# Side-chain changes in a minibinder against an AhpD-family protein

Our target is an alkylhydroperoxidase-like protein of the AhpD family, from Pseudomonadota.

Target sequence: MIKRLNFMAHRSSGIDGLVAVEGWIAKSFDPKLLELVKVRVSQMNGCAHCLHMHRHDALKLGETDDRLLLLNAWPESQLFTTRERAALAWAEALTQIAKSHAPDDVYEEAHANFSDDEFVALSIGVAMINAWNRLAIGFRLQHPADHKRVAA

Starting binder sequence: GRTMSEVLALAFGAVDGDADAKRAIARELEDHDSTNIFFAYNAVEGVEEKYPEAMRNPAARRAADELYEMVDRAYDEMEEEDERRRRRR

Predicted structure:
Amino acid sequence: MIKRLNFMAHRSSGIDGLVAVEGWIAKSFDPKLLELVKVRVSQMNGCAHCLHMHRHDALKLGETDDRLLLLNAWPESQLFTTRERAALAWAEALTQIAKSHAPDDVYEEAHANFSDDEFVALSIGVAMINAWNRLAIGFRLQHPADHKRVAA
Amino acid sequence: GRTMSEVLALAFGAVDGDADAKRAIARELEDHDSTNIFFAYNAVEGVEEKYPEAMRNPAARRAADELYEMVDRAYDEMEEEDERRRRRR
Repeated sequence: MIKRLNFMAHRSSGIDGLVAVEGWIAKSFDPKLLELVKVRVSQMNGCAHCLHMHRHDALKLGETDDRLLLLNAWPESQLFTTRERAALAWAEALTQIAKSHAPDDVYEEAHANFSDDEFVALSIGVAMINAWNRLAIGFRLQHPADHKRVAA
Repeated sequence: GRTMSEVLALAFGAVDGDADAKRAIARELEDHDSTNIFFAYNAVEGVEEKYPEAMRNPAARRAADELYEMVDRAYDEMEEEDERRRRRR
């Protein structure tokens, strides 16, 4: 596997823009539910770095390892509320947008559980975690657990 | 908090011998915040990548290694806090 560029260090002013949007989202939506969504999207895209980061953030906000373990199978689990299930379904539809085209029934269920402002903020949050996943995976960003320096 | 651009500039300064820049990064890491650790980690790696010729200087190499150890310690401490949270639940 070839080493890829550290995208965080090149043209970091662009990264600062993405971070500013994150700051807005953090004030605009339920932060615990957003972290749950970020973990789910990161599972779907297979982003190890983002899983590590957002698992930590979710735990800090009161999530549990049991809920995060079952998140990959959330449709079969009773641990997730109607509101959480609506957010997760919407997040999955947007993540797989090229296949799903965000169908009406998923949209309507999300809109029934979130105010107009919450629904837009959730949707922007889903777009942003997908952007981070794409950059992290595309540039092979290593997660901290794998970045142990070895003796030269 | 600081932007990614600001943390990158601090990492560059610390590698270049600026003790105030090094202390500023250490302060960013005190709260064990995942975003701050993420920024600092990528800033150190970014300096190494952008200035590979500078890394041949032994003082700069040592400074970069020290920054990386600082970030690794903060990460380990954050993981220990997560472990304590799991055991309480």

Every structure and every effect described here comes from a computational prediction, not from measurement.

## G46L/Y75M

We begin with G46L/Y75M. In the starting binder, our first incumbent, Gly46 on helix 3 grazes the target's Asn6 and Ala9, while Tyr75 on helix 5 rests on the target's Pro144. The predicted outcome is a large loss of affinity, so we keep the start.

The variant cannot be placed reliably on the target. Perhaps leucine does not fit where glycine allows a close approach, but we cannot separate the two changes.

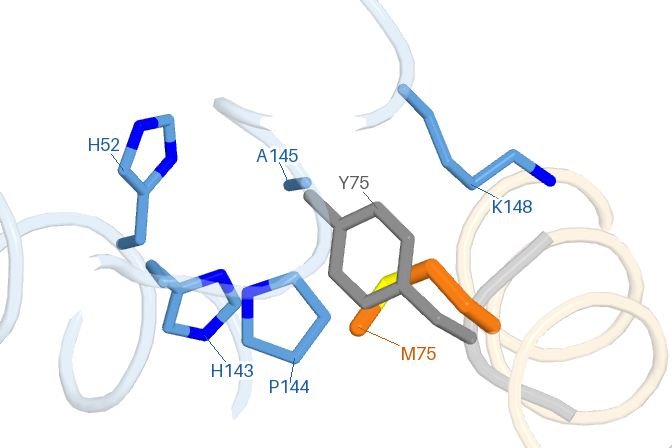
Y75M near the target's His52 and Pro144, with the old side chain gray, the new one orange and target residues blue. Dashes in these pictures mark polar contacts in a single prediction; a bond that most other predictions lack is treated as absent in the text.

## N42W/Y75K

In N42W/Y75K, Tyr75 changes along with the binder's Asn42, which touches target Met8 and hydrogen-bonds through its backbone to target Asn6. Predicted affinity decreases relative to the incumbent.

Trp42 keeps those contacts and reaches the target's His49, Leu141 and Gln142, and Lys75 still meets target Pro144. But the binder's Phe38 loses target Met8 and Leu141, so the bulky indole may be displacing its neighbor.

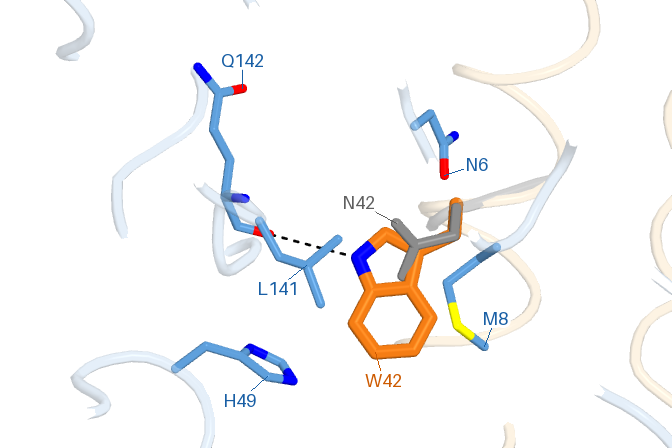
N42W among the target's Asn6, Met8, His49, Leu141 and Gln142.

## T3H/S5I

T3H/S5I alters two binder residues at the target's Asp16: Thr3 lies against it, and Ser5 hydrogen-bonds to it and to target Ser12. This variant is predicted to underperform the incumbent in binding.

His3 only brushes target Val19. Ile5 touches Asp16 without hydrogen bonds, and the binder's Met4 loses its backbone bond there too. The carboxylate probably prefers small polar partners at the start of helix 1.

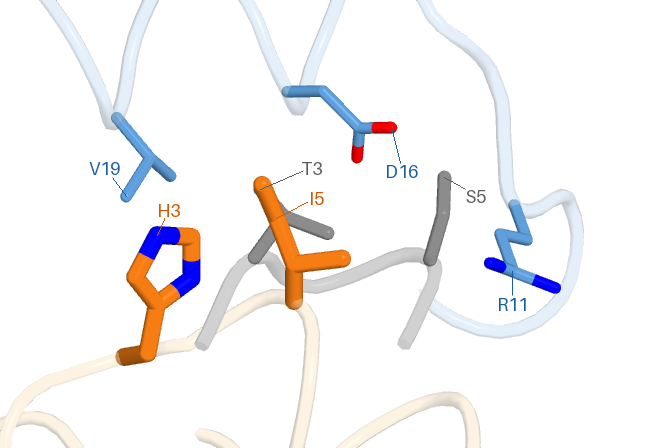
T3H/S5I near the target's Asp16 and Val19, with the old binder laid onto the new pose.

## S34N/Y41N/Y75S

Now take S34N/Y41N/Y75S. The binder's Ser34 and Tyr41 hydrogen-bond to target Asp57 and His147, respectively, and Tyr75 covers target Pro144. Put simply, the binder is expected to stick far less tightly.

No trustworthy bound arrangement emerges. Removing two aromatic rings while lengthening a hydrogen-bond partner may disturb too much at once.

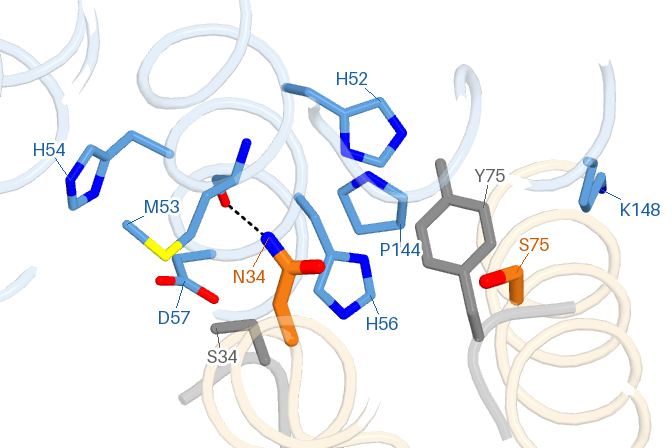
S34N and Y75S, with target residues including His52, Asp57 and Pro144.

## K50R/R86A

In K50R/R86A, the binder's Lys50 starts out against target Ala9 and His10, bonding to the Ala9 backbone. Arg86, on helix 5, forms a salt bridge with target Asp65 but sits near target Arg55. The prediction is a gain of affinity, and this variant becomes the incumbent.

Arg50 repeats the lysine's contacts, while Ala86 hardly reaches Asp65. Relieving repulsion from Arg55 plausibly outweighs the lost salt bridge.

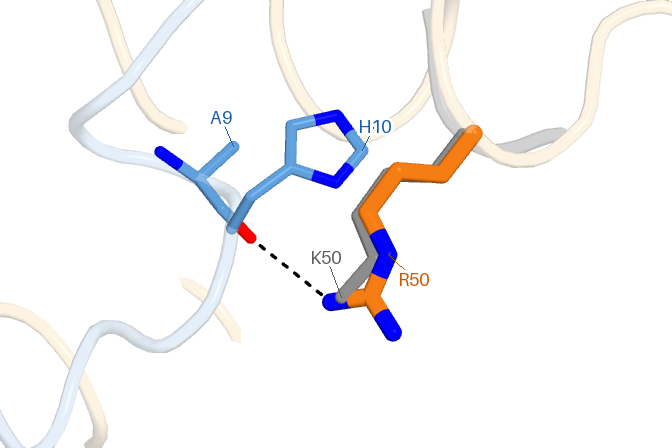
K50R beside the target's Ala9 and His10.

## M4P/F39M

M4P/F39M changes two binder residues that share the target's Met8. Met4 also touches target Ile15 and makes a backbone bond to Asp16; Phe39 also touches target Val19. Computed affinity falls below the incumbent's.

Pro4 still packs there but, lacking an amide hydrogen, cannot donate that bond. Met39 finds no lasting partner, and the binder's Phe38 loses target Met8 and Leu141. Either change could contribute.

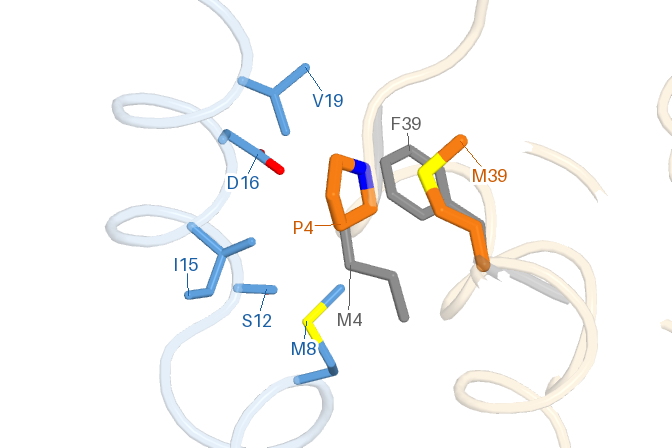
M4P/F39M around the target's Met8, Ile15, Asp16 and Val19.

## E45R/Y68W/D72M

Consider E45R/Y68W/D72M. The binder's Glu45 pairs with target Lys3 and bonds to Asn6, Tyr68 leans on target His147, and Asp72 skims target Pro144 and Lys148. In modelled binding, this variant roughly matches the incumbent, which stays.

Met72 now packs against Pro144, His147 and Lys148, but Arg45 gives up the polar bonds and Trp68 makes only faint contact. Gains and losses may cancel.

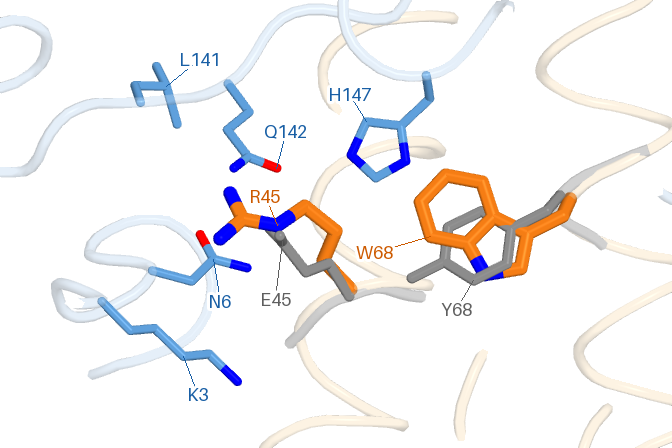
E45R and Y68W, with target residues including Lys3, Asn6 and His147.

## R50K/R85M

R50K/R85M restores lysine beside target Ala9 and His10, and replaces the binder's Arg85, which lies along target Lys60. The binder is predicted to stick about as before, and neither change is kept.

Lys50 makes the same contacts as arginine, and Met85 covers target Leu59 and Lys60. This suggests that the earlier gain owes more to R86A than to K50R.

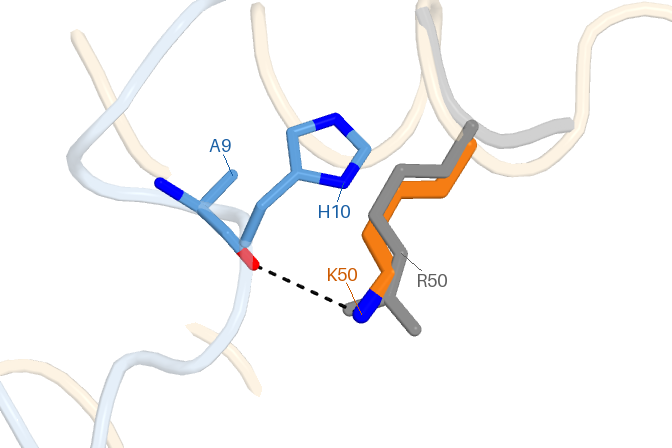
R50K next to the target's Ala9 and His10.

## T35M/A86V

T35M/A86V involves two marginal contacts, binder Thr35 with target Met53 and binder Ala86 with target Asp65. The predicted outcome is a gain of affinity, and we carry both changes forward.

Met35 still only grazes Met53, while Val86 lightly touches the target's Arg55, Leu59 and Asp65. Extra nonpolar surface may help, but these contacts do not really explain the gain.

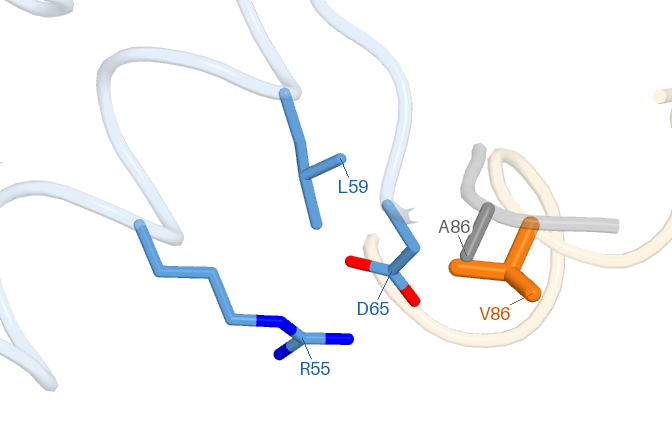
A86V near the target's Arg55, Leu59 and Asp65.

## Y41T

Y41T removes a binder ring that rests on target His147. Predicted affinity is about level with the incumbent's, and tyrosine stays.

Thr41 scarcely reaches His147, so the ring appears dispensable here. That hints that its loss alone may not account for the earlier result with S34N/Y41N/Y75S.

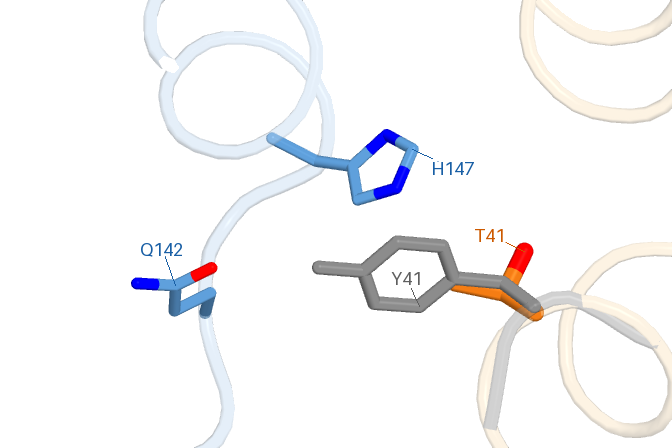
Y41T beside the target's Gln142 and His147.

## R89H

R89H changes the binder's terminal residue, currently against target Thr64. This variant is expected to bind about as well as the incumbent, and we retain arginine.

His89 has no persistent partner, which suggests that the Thr64 contact contributes little.

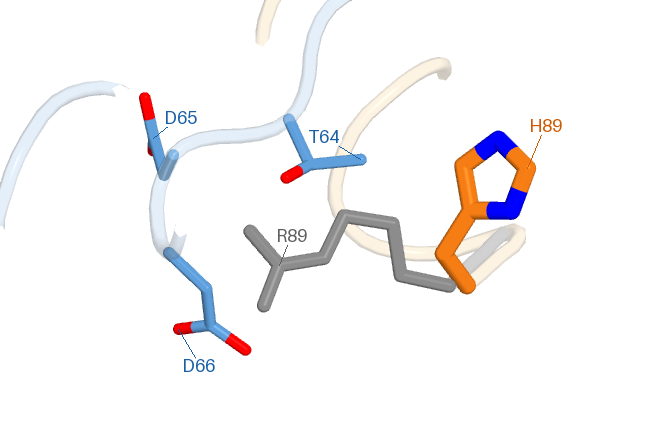
R89H near the target's Thr64, Asp65 and Asp66.

## E79G

E79G removes a helix 5 side chain with no stable target contact in the incumbent. In the prediction, the binder sticks much as before, so Glu79 stays.

Gly79 makes no stable contact either, and any cost of placing flexible glycine in this helix does not show.

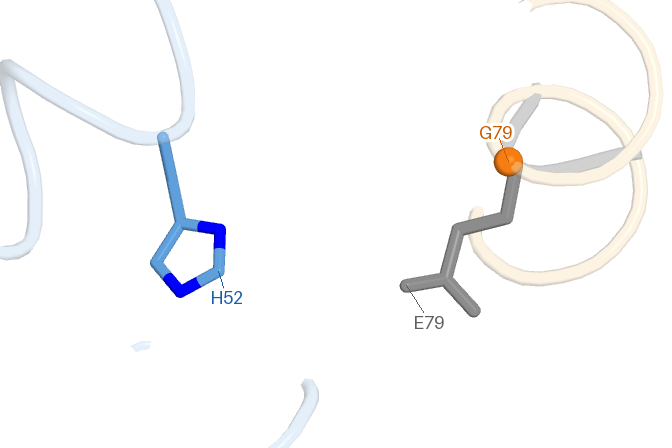
E79G with the target's His52.

## F39M/N42M/Y75H

With F39M/N42M/Y75H we revisit three binder positions. Phe39 touches target Met8 and Val19, Asn42 meets target Asn6 and Met8, and Tyr75 now lies on target His143 and Ala145. The computed outcome is a gain of affinity, giving us a new incumbent.

Met42 keeps the backbone bond to Asn6 and packs against the target's Asn6, Met8 and Leu141. His75 hydrogen-bonds to target His52 and touches Pro144, while Met39 makes only glancing contact. Unlike tryptophan, flexible methionine at 42 may fill space without dislodging the binder's Phe38, though the credit belongs to all three changes together.

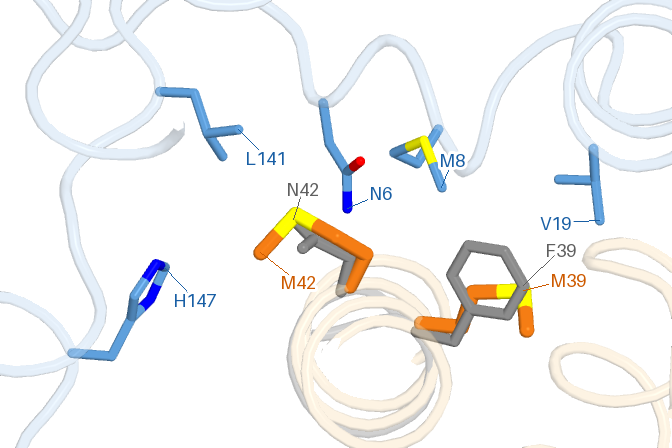
N42M and F39M, with target residues including Asn6, Met8, Val19 and Leu141.

## R85P

R85P replaces a helix 5 arginine lying across target Leu59 and Lys60. Predicted affinity decreases relative to the incumbent.

Pro85 holds neither residue, and the binder's Arg89 loses target Leu59, Gly62 and Glu63. Proline probably distorts the helix end and shifts the tail.

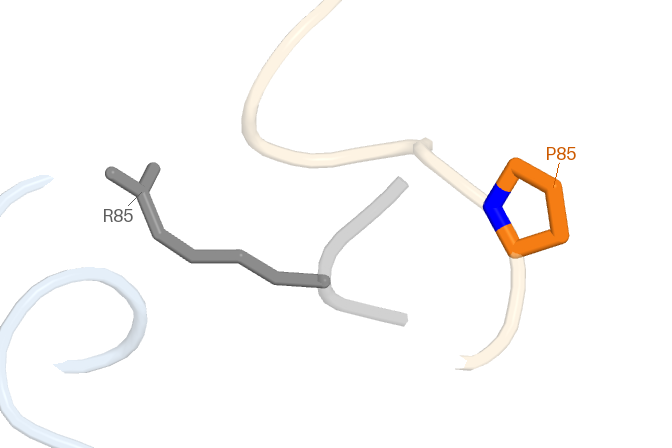
R85P, with the old binder laid onto the new pose.

## T3N/R50K

In T3N/R50K, the binder's Thr3 starts against target Asp16, and Arg50 bonds to the backbone of target Ala9. This variant about matches the incumbent in predicted binding and is set aside.

Asn3 and Lys50 preserve those contacts, with lysine also touching target His10. Both sites seem to accept chemically similar replacements.

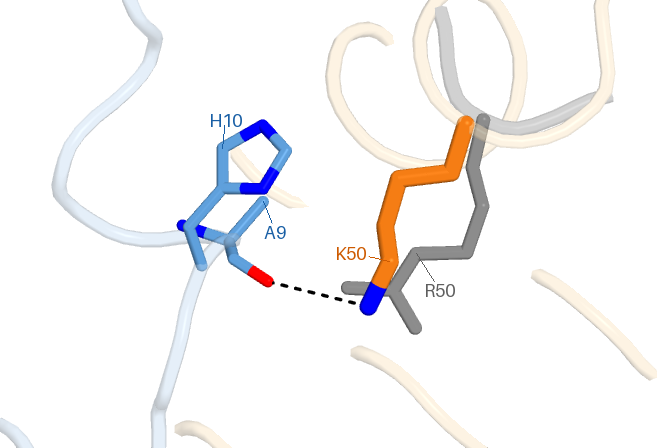
R50K alongside the target's Ala9 and His10.

## F38Y/E48W

Next is F38Y/E48W. The binder's Phe38 nestles among target Met8, His49, Met53 and Leu141, and Glu48 forms a salt bridge with target Arg149. Put simply, the binder is predicted to stick less tightly.

Tyr38 trades Met8 and Leu141 for target Pro144, and Trp48 finds no steady partner. A hydroxyl may suit this largely nonpolar patch poorly, although the lost salt bridge could also matter.

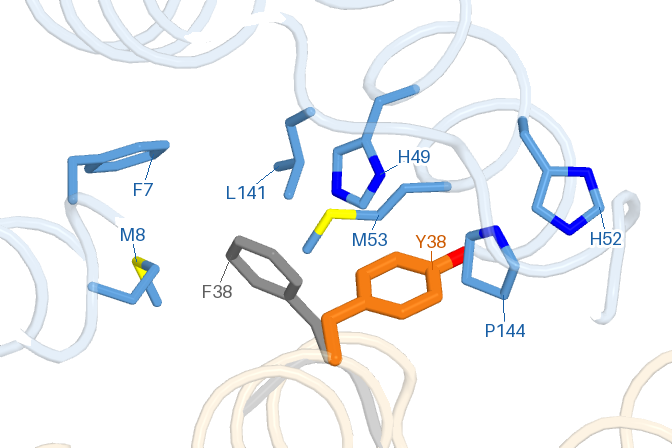
F38Y among target residues including Met8, His49, Met53, Leu141 and Pro144.

## Y51R

Y51R changes a binder loop residue that has no consistent target contact. The predicted outcome is a gain of affinity, and the change is kept.

Arg51 has no consistent contact either. Nearby, the binder's Glu45 and Glu49 regain hydrogen bonds to target Asn6, while bonds to target His147 disappear. The effect may be indirect; the contacts do not settle its cause.

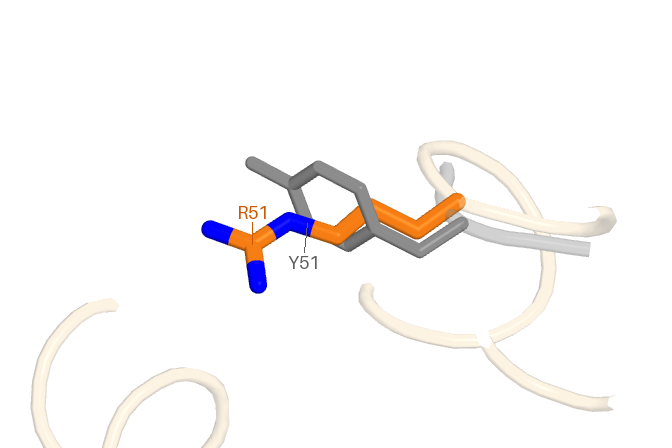
Y51R, with no target residue close enough to draw.

## E45Q/R85W/R89S

E45Q/R85W/R89S removes three binder charges. Glu45 engages target Lys3 and Asn6, Arg85 covers target Leu59 and Lys60, and Arg89 bonds to the target backbone at Leu59 and Glu63. Modelled affinity drops relative to the incumbent.

Trp85 keeps the packing, but Gln45 merely brushes Asn6 and Ser89 only skims target Thr64. The lost polar contacts are a plausible cause.

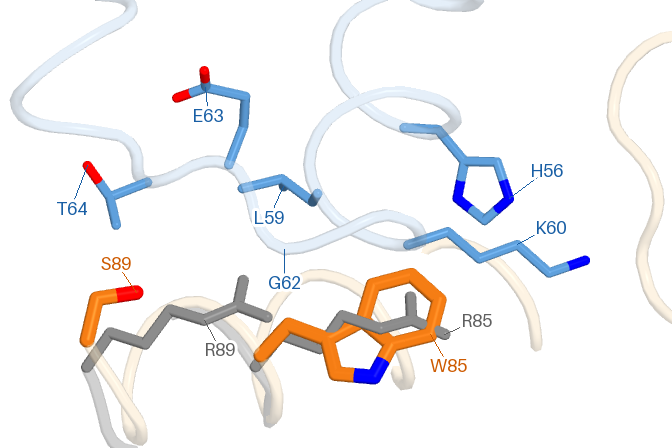
R85W and R89S, with target residues including Leu59, Lys60, Glu63 and Thr64.

## T35M/F39M/N42M/K50R/Y51R/Y75H/R86V

The best design overall is the Y51R variant, which carries these seven changes. It has a confidently modelled interface and is predicted to bind far better than the start.

Final binder sequence: GRTMSEVLALAFGAVDGDADAKRAIARELEDHDSMNIFMAYMAVEGVEERRPEAMRNPAARRAADELYEMVDRAHDEMEEEDERRVRRR

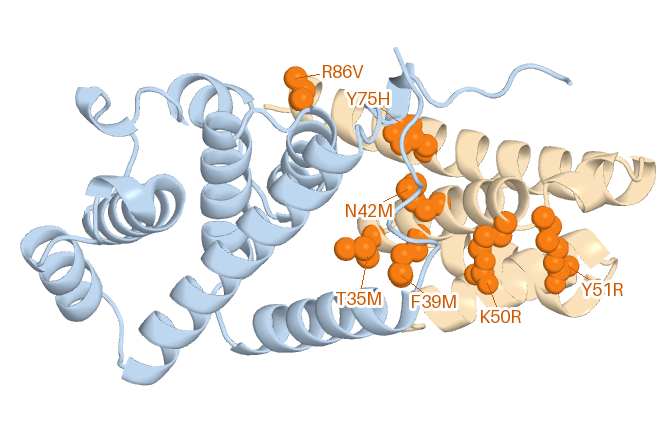
The final complex, with the target pale blue, the binder pale orange and side chains that differ from the start as orange spheres.

So what does this target want? At the center, the predictions favor nonpolar side chains, Phe38 and Met42, against the target's Met8 and Leu141. On helix 1 they favor Met4, with its backbone free to bond, and small polar Ser5 at target Asp16. Acidic Glu45 and Glu49, with arginine or lysine at binder position 50, hold the target loop from Lys3 to His10, and the binder's Ser34 bonds to target Asp57.

Along helix 5, the favored design offers polar partners: His75 and Glu79 at target His52, and Asp82 at target His56. Binder position 85 appears to need a side chain long enough to cover target Leu59 and Lys60, and position 86 a small uncharged one near target Arg55.

The predictions argue most directly against proline at binder position 85. From combined changes, and so less certainly, they also discourage proline at 4, isoleucine at 5, tyrosine at 38, tryptophan at 42 and leucine in place of Gly46.